# Replacements in an antibody Fv against a monooxygenase

Our target is the antibiotic biosynthesis monooxygenase from Oceanidesulfovibrio.

Target sequence: MVMSDDAVIVLAMLTFKNGLPREVRDFLPELVAKTRAEAGCIRYVPHLPSENDSKLYFHEEWENATALEKHAASEHLKKFRELAAPHLVDGKSDVTLWRAIA

Starting antibody Fv, with each chain numbered sequentially: VH: QVQLPESGPRLVKPSETLSLTCSVSGESIDLDYKKWTWIRQHPGKGLEWIGNIEYWWLTKYSPSLKTRLTISIDTSKNQFYLRLNSATAADTAVYYCARREIKFEDDDDDITVKVVWGQGTTVTVSS VL: DIVMTQSPLSLPVTPGEPASISCRSSQSLVESNGHNFLDWYLQKPGQSPQLLIYLGSNRASGVPDRFSGSGSGTYFTLKISRVEAEDVGVYYCMQPTLTLSTFGQGTKVEIK

Co-folded model of the target and the binder:
């Protein structure tokens, strides 16, 4: 059976207490490269606001839920979370899941 | 062996906040591939999923409870929490915490799912 | 939201005979890699629920092989090849997809 369109879109925003930490910024190229190499990664792009570095915004797209769950368990994401967590406002992020409408 | 005892007041007055704690023992609470979940069961009724917290601190809430519900985690205490504001008699139920873990085997797509439930705690909201 | 509908809601059984419970979802639970996001749970009288079947057809650890799950997409079946007295309780299907999880209404299995 050909599978339904299962693509999962993730919009994730991290807000930092004192701007983007150097260790997080320095790790981003490795995070992105390793994540884009994962099976089922369609899109993985971190963004900064145009005028500051107080937030980091990920636009992600995954082939299906399983691909996203494998990413969630990855060593590179775990390392990123360890680097970022001490610097996050309220120790958390704003993450939502989406599906394409068009 | 992993255990998830629920704790908190067993009687809550209407309009007050229903607050429960799930204390995790036998494993560290983490968000990698685990969903830390609250489920309730009204007297004589079936199971109702309330919500969970998972990787990236993503919270998902039952739409009927979303405006009143907060689920949070404290990794230093190895606990996660349920807060349901503005309680009513309709919130009277047995409340369970549960953890659903999905694991991927290294060399293929074999998937193992493991679920642990707490023993449940009865909360009565007296009108 | 995905609605899960179980049938039957009450199932009187005779020990030694087979039993079957169905679960329909309002949306497909199969993803492109073939996995079906459908669990079966049993809640024995006075106990917390326990996982029987995950991802449509996989038996959880310690679950006897008389329990089997099958189906794909929107229709799933739990079968007990030979019912034993210890199998009484309420059976629930549940979909644990990325969005929101939902349980079926439950099927109460009792000895006749």
């Amino acid at each position: 059976m050909v599978m339904s369109d299962d693509a999962v879109i993730v919009l994730a925003m991290l807000t930092f207490k004192n701007g983007l930490p150097r260790e997080v910024r320095d790790f981003l190229p490795e995070l992105v490269a390793k994540t884009r190499a994962e099976a089922g990664c369609i899109r993985y792009v971190p963004h900064l606001p145009s005028e500051n570095d107080s937030k980091l915004y990920f636009h992600e797209e995954w082939e299906n839920a399983t691909a996203l769950e494998k990413h969630a368990a990855s060593e590179h994401l775990k390392k990123f979370r360890e680097l970022a967590a001490p610097h996050l406002v309220d120790g958390k992020s704003d993450v939502t899941l989406w599906r394409a409408i068009a | 062996q992993v255990q998830l005892p629920e704790s908190g007041p067993r009687l809550v007055k209407p309009s007050e906040t229903l607050s429960l704690t799930c204390s995790v023992s036998g494993e560290s609470i983490d968000l990698d591939y685990k969903k830390w979940t609250w489920i309730r069961q009204h007297p004589g009724k079936g199971l109702e999923w309330i919500g969970n917290i998972e990787y990236w601190w993503l919270t998902k809430y039952s739409p009927s409870l979303k405006t009143r519900l907060t689920i949070s985690i404290d990794t230093s205490k190895n606990q996660f929490y349920l807060r349901l504001n503005s309680a009513t008699a309709a919130d009277t139920a047995v409340y369970y915490c549960a953890r659903r873990e999905i694991k991927f085997e290294d060399d293929d797509d074999d998937i193992t799912v493991k679920v642990v439930w707490g023993q449940g705690t009865t909360v009565t909201v007296s009108s | 939201d995905i609605v899960m509908t179980q049938s039957p809601l009450s199932l009187p059984v005779t020990p030694g005979e087979p039993a079957s419970i169905s679960c329909r979802s309002s949306q497909s639970l199969v993803e492109s890699n073939g996995h079906n996001f459908l669990d079966w749970y049993l809640q024995k009288p006075g106990q917390s629920p326990q996982l029987l079947i995950y991802l449509g057809s996989n038996r959880a650890s310690g679950v006897p092989d008389r329990f089997s799950g099958s189906g794909s997409g929107t229709y799933f079946t739990l079968k007990i090849s030979r019912v034993e007295a210890e199998d009484v309780g309420v059976y629930y299907c549940m979909q644990p997809t990325l969005t929101l999880s939902t349980f079926g209404q439950g099927t109460k299995v009792e000895i006749k």

Every structure and binding effect we discuss is computed, and none is measured.

## Heavy-chain W to E at position 57 and L to Y at position 58; light-chain F to N at position 37

These replacements in CDR-H2 and CDR-L1 come out behind in the prediction. At the start, heavy-chain W57 rests on target A85 and L88, and heavy-chain L58 on target V95 and L97, while light-chain F37 only grazes the surface. The new design has no reliable pose. Putting a charge against nonpolar residues could be costly, but we cannot separate the three effects. The starting design remains our baseline.

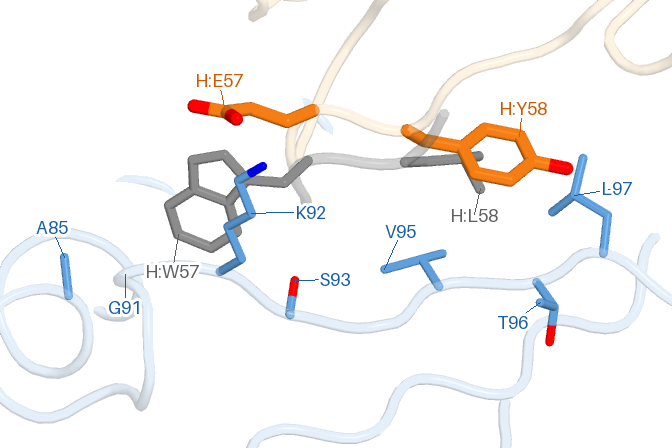
Heavy-chain W to E at position 57 and L to Y at position 58, with old side chains gray, new ones orange, and target residues including A85, V95 and L97 blue. Here and below, any dashes link polar atoms that lie close in one sampled model; the text follows the consensus of the predictions, so the two can differ.

## Heavy-chain D to G at position 32

With glycine at this CDR-H1 position, predicted affinity increases. The aspartate forms a salt bridge with target R81, whereas glycine only brushes target A72, A73 and R81. Meanwhile, heavy-chain D108 gains a salt bridge to target K70. Perhaps glycine's small size or flexibility lets the antibody settle more favorably, outweighing the lost ion pair. We carry it forward.

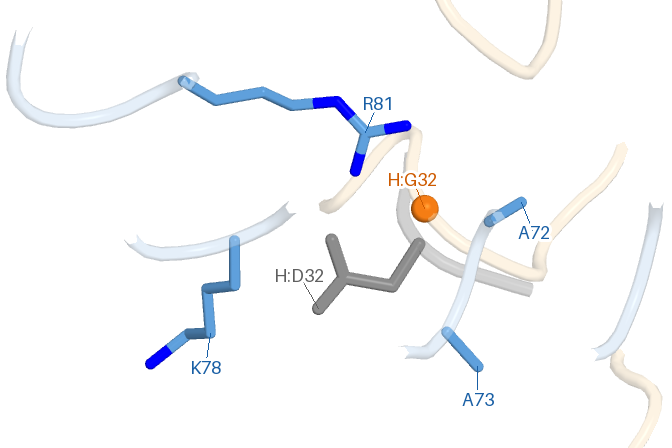
Heavy-chain D to G at position 32, near target A72, A73, K78 and R81.

## Heavy-chain L to V at position 58 and D to E at position 108; light-chain L to F at position 98

This design underperforms in silico. In the baseline, heavy-chain L58 meets target V95 and L97, heavy-chain D108 pairs with target K70, and light-chain L98, in CDR-L3, sits against target V8, A65, E69 and L97. Each replacement preserves charge or hydrophobicity, yet the antibody can no longer be placed with confidence. Shape may therefore matter at one or more of these sites. The baseline stands.

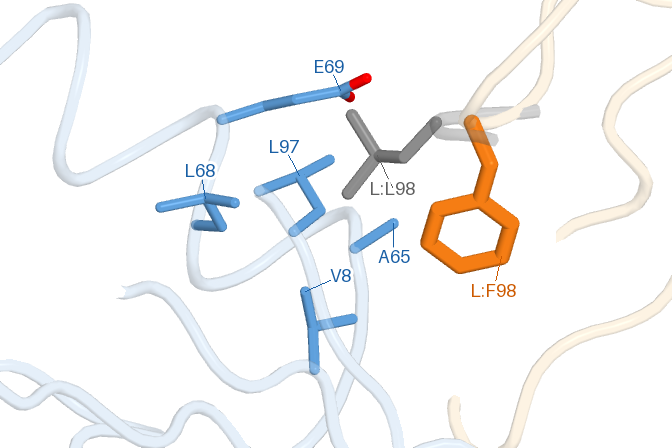
Light-chain L to F at position 98, among target V8, A65, L68, E69 and L97.

## Heavy-chain W to D at position 56, W to Q at position 57 and F to Q at position 104

Exchanging three aromatics for polar residues is predicted to destabilize the complex severely. Heavy-chain W56 normally lies against target L14, L77, F80, R81 and V95, and heavy-chain F104 against target E69 and K70. Heavy-chain W57 makes only glancing contact in this baseline. No dependable pose emerges afterward, plausibly because so much packing surface disappears. We discard the design.

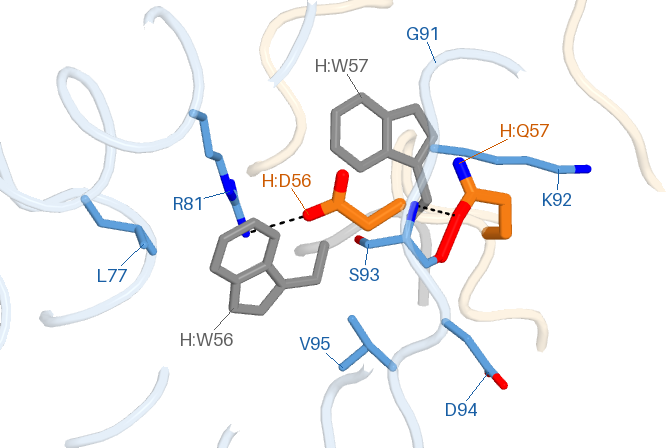
Heavy-chain W to D at position 56 and W to Q at position 57, near target L77, R81, S93 and V95.

## Heavy-chain Y to I at position 55; light-chain E to M at position 31 and N to T at position 33

Together, these come out far behind in the prediction. Heavy-chain Y55 leans on target A72 and L77. In CDR-L1, light-chain E31 hydrogen-bonds to the backbone of target A65 and T66, and light-chain N33 also bonds to that threonine. Methionine is a poor substitute for a carboxylate, which may contribute, although the new arrangement is too uncertain to inspect. Nothing carries forward.

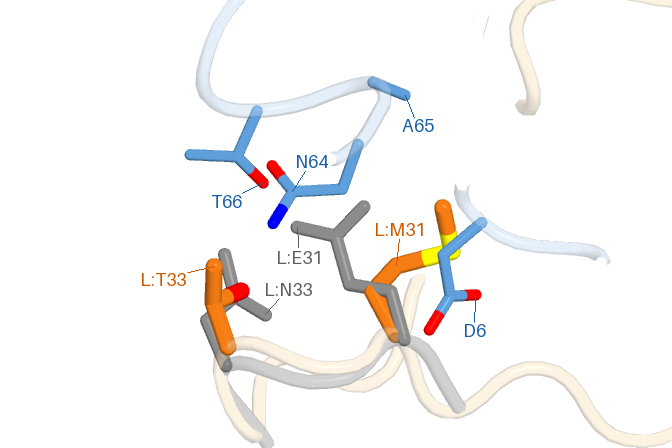
Light-chain E to M at position 31 and N to T at position 33, beside target N64, A65 and T66.

## Heavy-chain K to L at position 35 and E to L at position 54; light-chain S to K at position 32

Predicted affinity decreases sharply with this combination. Neither heavy-chain residue contacts the target steadily, while light-chain S32 hydrogen-bonds to target D6 and N64. Lysine might seem a natural partner for aspartate, but it may be too long here. The leucines could also disturb the antibody's own loops. Without a trustworthy pose we cannot tell, and we keep the baseline.

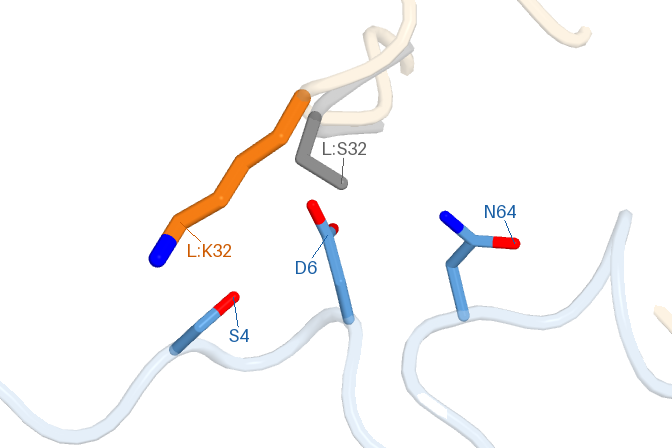
Light-chain S to K at position 32, near target S4, D6 and N64.

## Heavy-chain W to Y at position 57 and F to Y at position 104

The two tyrosines are predicted to be highly damaging as a pair. Heavy-chain W57 skims the target loop from G91 to S93, and heavy-chain F104, in CDR-H3, rests on target E69 and K70. Both sites stay aromatic, yet no convincing pose results. The old contacts do not explain so large a drop. We set this design aside.

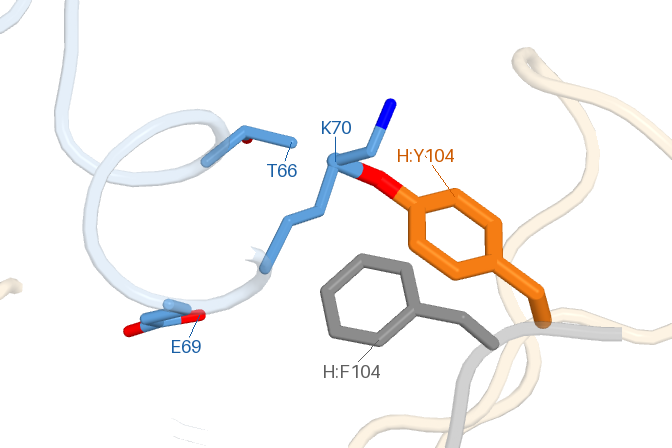
Heavy-chain F to Y at position 104, beside target T66, E69 and K70.

## Light-chain N to S at position 33 and H to Y at position 35

This CDR-L1 pair outperforms the baseline in silico. Serine preserves asparagine's hydrogen bond to target T66, and tyrosine covers that threonine as histidine does. Elsewhere, heavy-chain W57 gains packing with target S93, and heavy-chain F104 with target A73. A shorter polar residue beside a larger ring may seat the antibody better. Both replacements join the baseline.

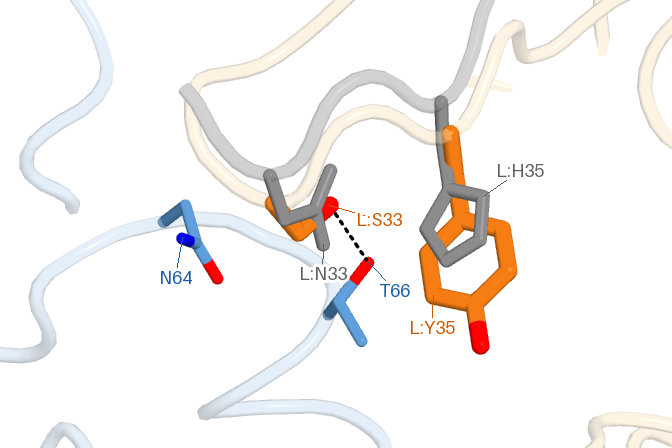
Light-chain N to S at position 33 and H to Y at position 35, near target N64 and T66.

## Heavy-chain Y to L at position 55, W to F at position 57 and I to T at position 102

These replacements are predicted to stabilize the complex. Where heavy-chain W57 meets only target S93, phenylalanine reaches target L14, L88, S93, D94 and V95. Heavy-chain L55 touches more lightly than the tyrosine does on target A72, and heavy-chain position 102 grazes target E69 either way. Heavy-chain W56 also picks up target L88, and heavy-chain D109 pairs with target K70. The smaller ring at heavy-chain position 57 may fit this partly nonpolar patch better, though its effect is not isolated. We keep all three.

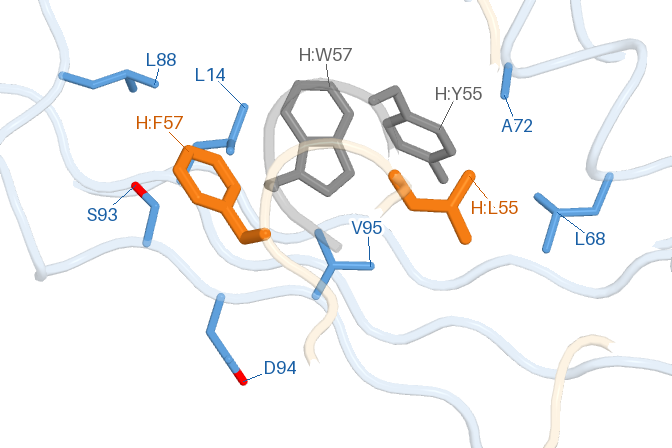
Heavy-chain Y to L at position 55 and W to F at position 57, among target L14, L68, A72, L88 and V95.

## Light-chain E to S at position 31

With this replacement alone, predicted affinity decreases steeply. The glutamate lies against target N64 and T66, hydrogen-bonding to the T66 side chain and the backbone of A65 and T66. A target helix begins here, and the exposed amide groups at a helix's start generally welcome negative charge. Serine probably lacks the reach and charge for that role, and the design has no reliable pose. Glutamate stays.

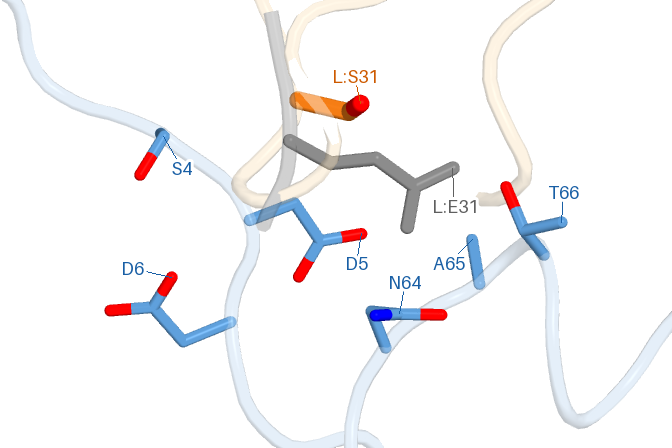
Light-chain E to S at position 31, near target D6, N64, A65 and T66.

## Heavy-chain K to Q at position 34 and K to L at position 60

Replacing these lysines in CDR-H1 and CDR-H2 puts the design ahead in the prediction. Neither position has steady target contact before or after, so the effect is presumably indirect. Heavy-chain D30 gains a salt bridge with target K78, and heavy-chain L55 settles against target E69. However, some packing with target A72, A85 and D94 is lost, and heavy-chain E54 approaches the like-charged target E69. These mixed changes give no clear explanation. This becomes our baseline.

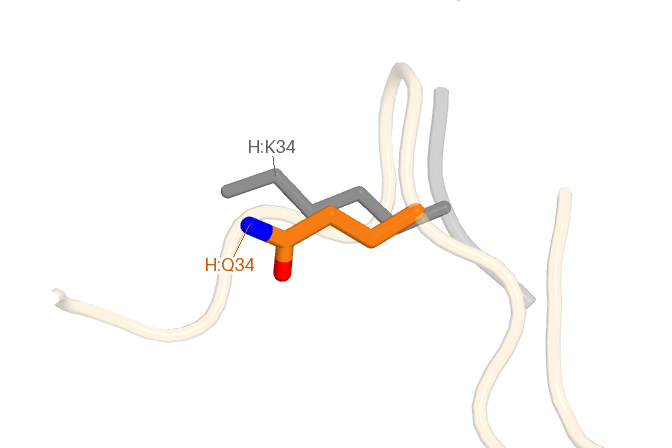
Heavy-chain K to Q at position 34, with no target residue close enough to be drawn.

## Heavy-chain G to V at position 32 and F to W at position 104

With both residues enlarged, the design underperforms badly in silico. Valine presses on target A73, which glycine only brushes, and tryptophan keeps phenylalanine's partners, target E69 and K70. Some packing appears elsewhere, but heavy-chain D30 loses its salt bridge to target K78. Extra bulk at either site may shift the loops unfavorably. We retain neither replacement.

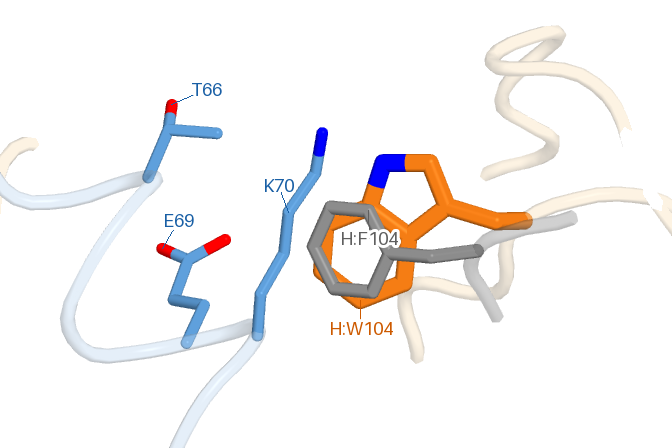
Heavy-chain F to W at position 104, beside target T66, E69 and K70.

## Heavy-chain F to E at position 57 and L to F at position 58

This pair is predicted to destabilize the complex strongly. In the current baseline, heavy-chain F57 rests on target K92. Glutamate keeps that contact but forms no salt bridge. Heavy-chain L58 spans target V95, T96 and L97, whereas phenylalanine misses T96. Heavy-chain L55 also moves from target L68 and E69 to A72 and R81, suggesting that CDR-H2 is displaced. The baseline is unchanged.

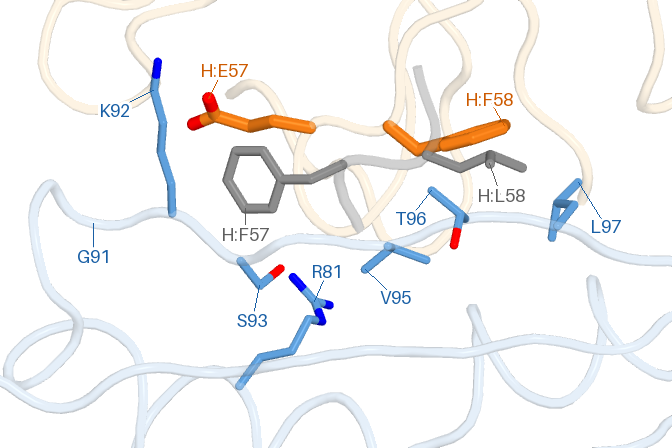
Heavy-chain F to E at position 57 and L to F at position 58, near target K92, V95, T96 and L97.

## Heavy-chain F to R at position 104

Arginine comes out behind in the prediction. Phenylalanine lies across target E69 and K70, while arginine keeps only the like-charged K70 and does not pair with E69. Other contacts rearrange, with heavy-chain D30 switching from target K78 to R81. We can infer that a neutral ring suits the hydrocarbon stems of these charged residues better. Phenylalanine stays.

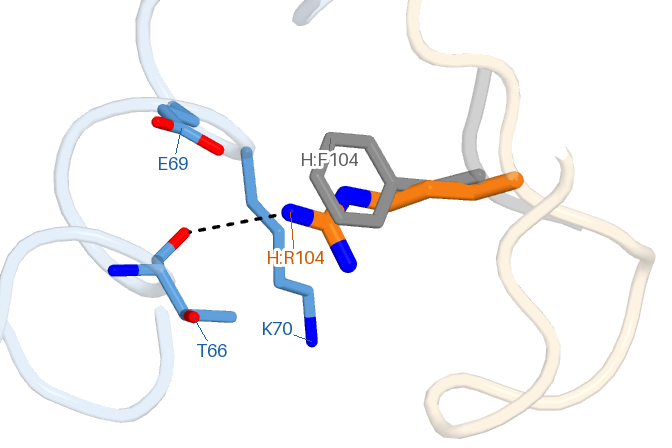
Heavy-chain F to R at position 104, beside target T66, E69 and K70.

## Heavy-chain F to H at position 57; light-chain S to D at position 33

This combination is predicted to be very damaging. Beforehand, heavy-chain F57 contacts target K92, and light-chain S33 hydrogen-bonds to target T66. Afterward, the pose is uncertain. Histidine offers less nonpolar surface, and aspartate adds negative charge near light-chain E31, so either could contribute. We keep the baseline.

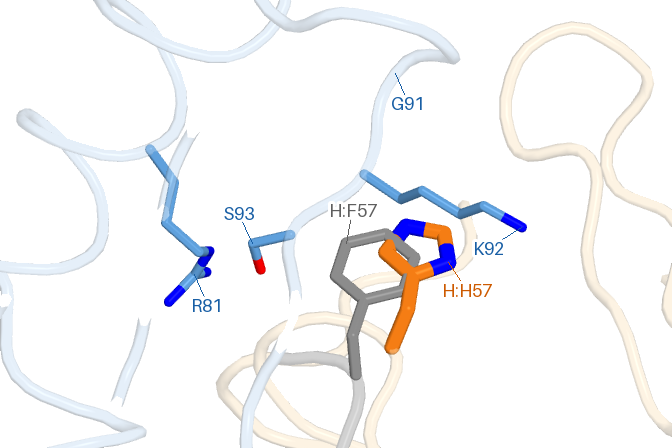
Heavy-chain F to H at position 57, near target R81, G91, K92 and S93.

## The replacements carried forward

The best design is the one completed by heavy-chain K to Q at position 34 and K to L at position 60. It also carries heavy-chain G32, L55, F57 and T102, and light-chain S33 and Y35. It comes out far ahead of the start in the prediction, with a confidently modelled interface.

Final sequence: VH: QVQLPESGPRLVKPSETLSLTCSVSGESIDLGYQKWTWIRQHPGKGLEWIGNIELWFLTLYSPSLKTRLTISIDTSKNQFYLRLNSATAADTAVYYCARRETKFEDDDDDITVKVVWGQGTTVTVSS VL: DIVMTQSPLSLPVTPGEPASISCRSSQSLVESSGYNFLDWYLQKPGQSPQLLIYLGSNRASGVPDRFSGSGSGTYFTLKISRVEAEDVGVYYCMQPTLTLSTFGQGTKVEIK

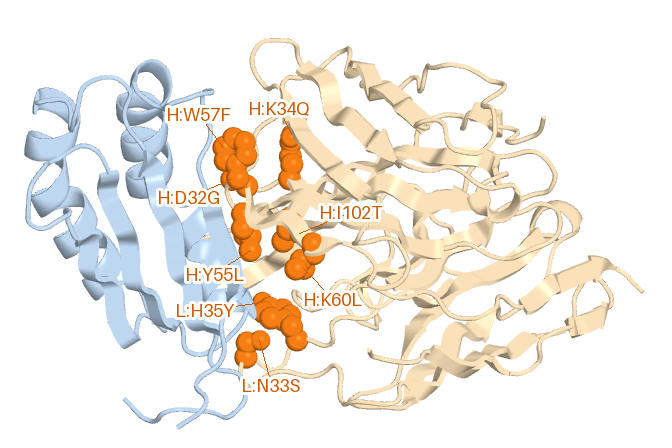
The final complex, with the target pale blue, the antibody pale orange, and side chains that differ from the start as orange spheres.

So what does this target want? Around target N64 to T66, the predictions favor glutamate at light-chain position 31, our clearest single-position result. Small hydrogen-bonding residues at light-chain positions 32 and 33 and a ring at 35 accompany it, while light-chain L98 covers target V8 and A65.

In CDR-H2, they favor a hydrophobic run: heavy-chain L55 on target L68 and E69, heavy-chain W56 on target A72, L77 and R81, heavy-chain F57 on target K92, and heavy-chain L58 along the target strand from V95 to L97. They also favor glycine at heavy-chain position 32 and phenylalanine at 104, with heavy-chain D30 supplying a salt bridge to target K78.

The predictions argue against serine at light-chain position 31 and arginine at heavy-chain position 104. More tentatively, because those replacements come in groups, they discourage polar residues in the hydrophobic run, charges at light-chain positions 32 and 33, and larger rings at heavy-chain position 104.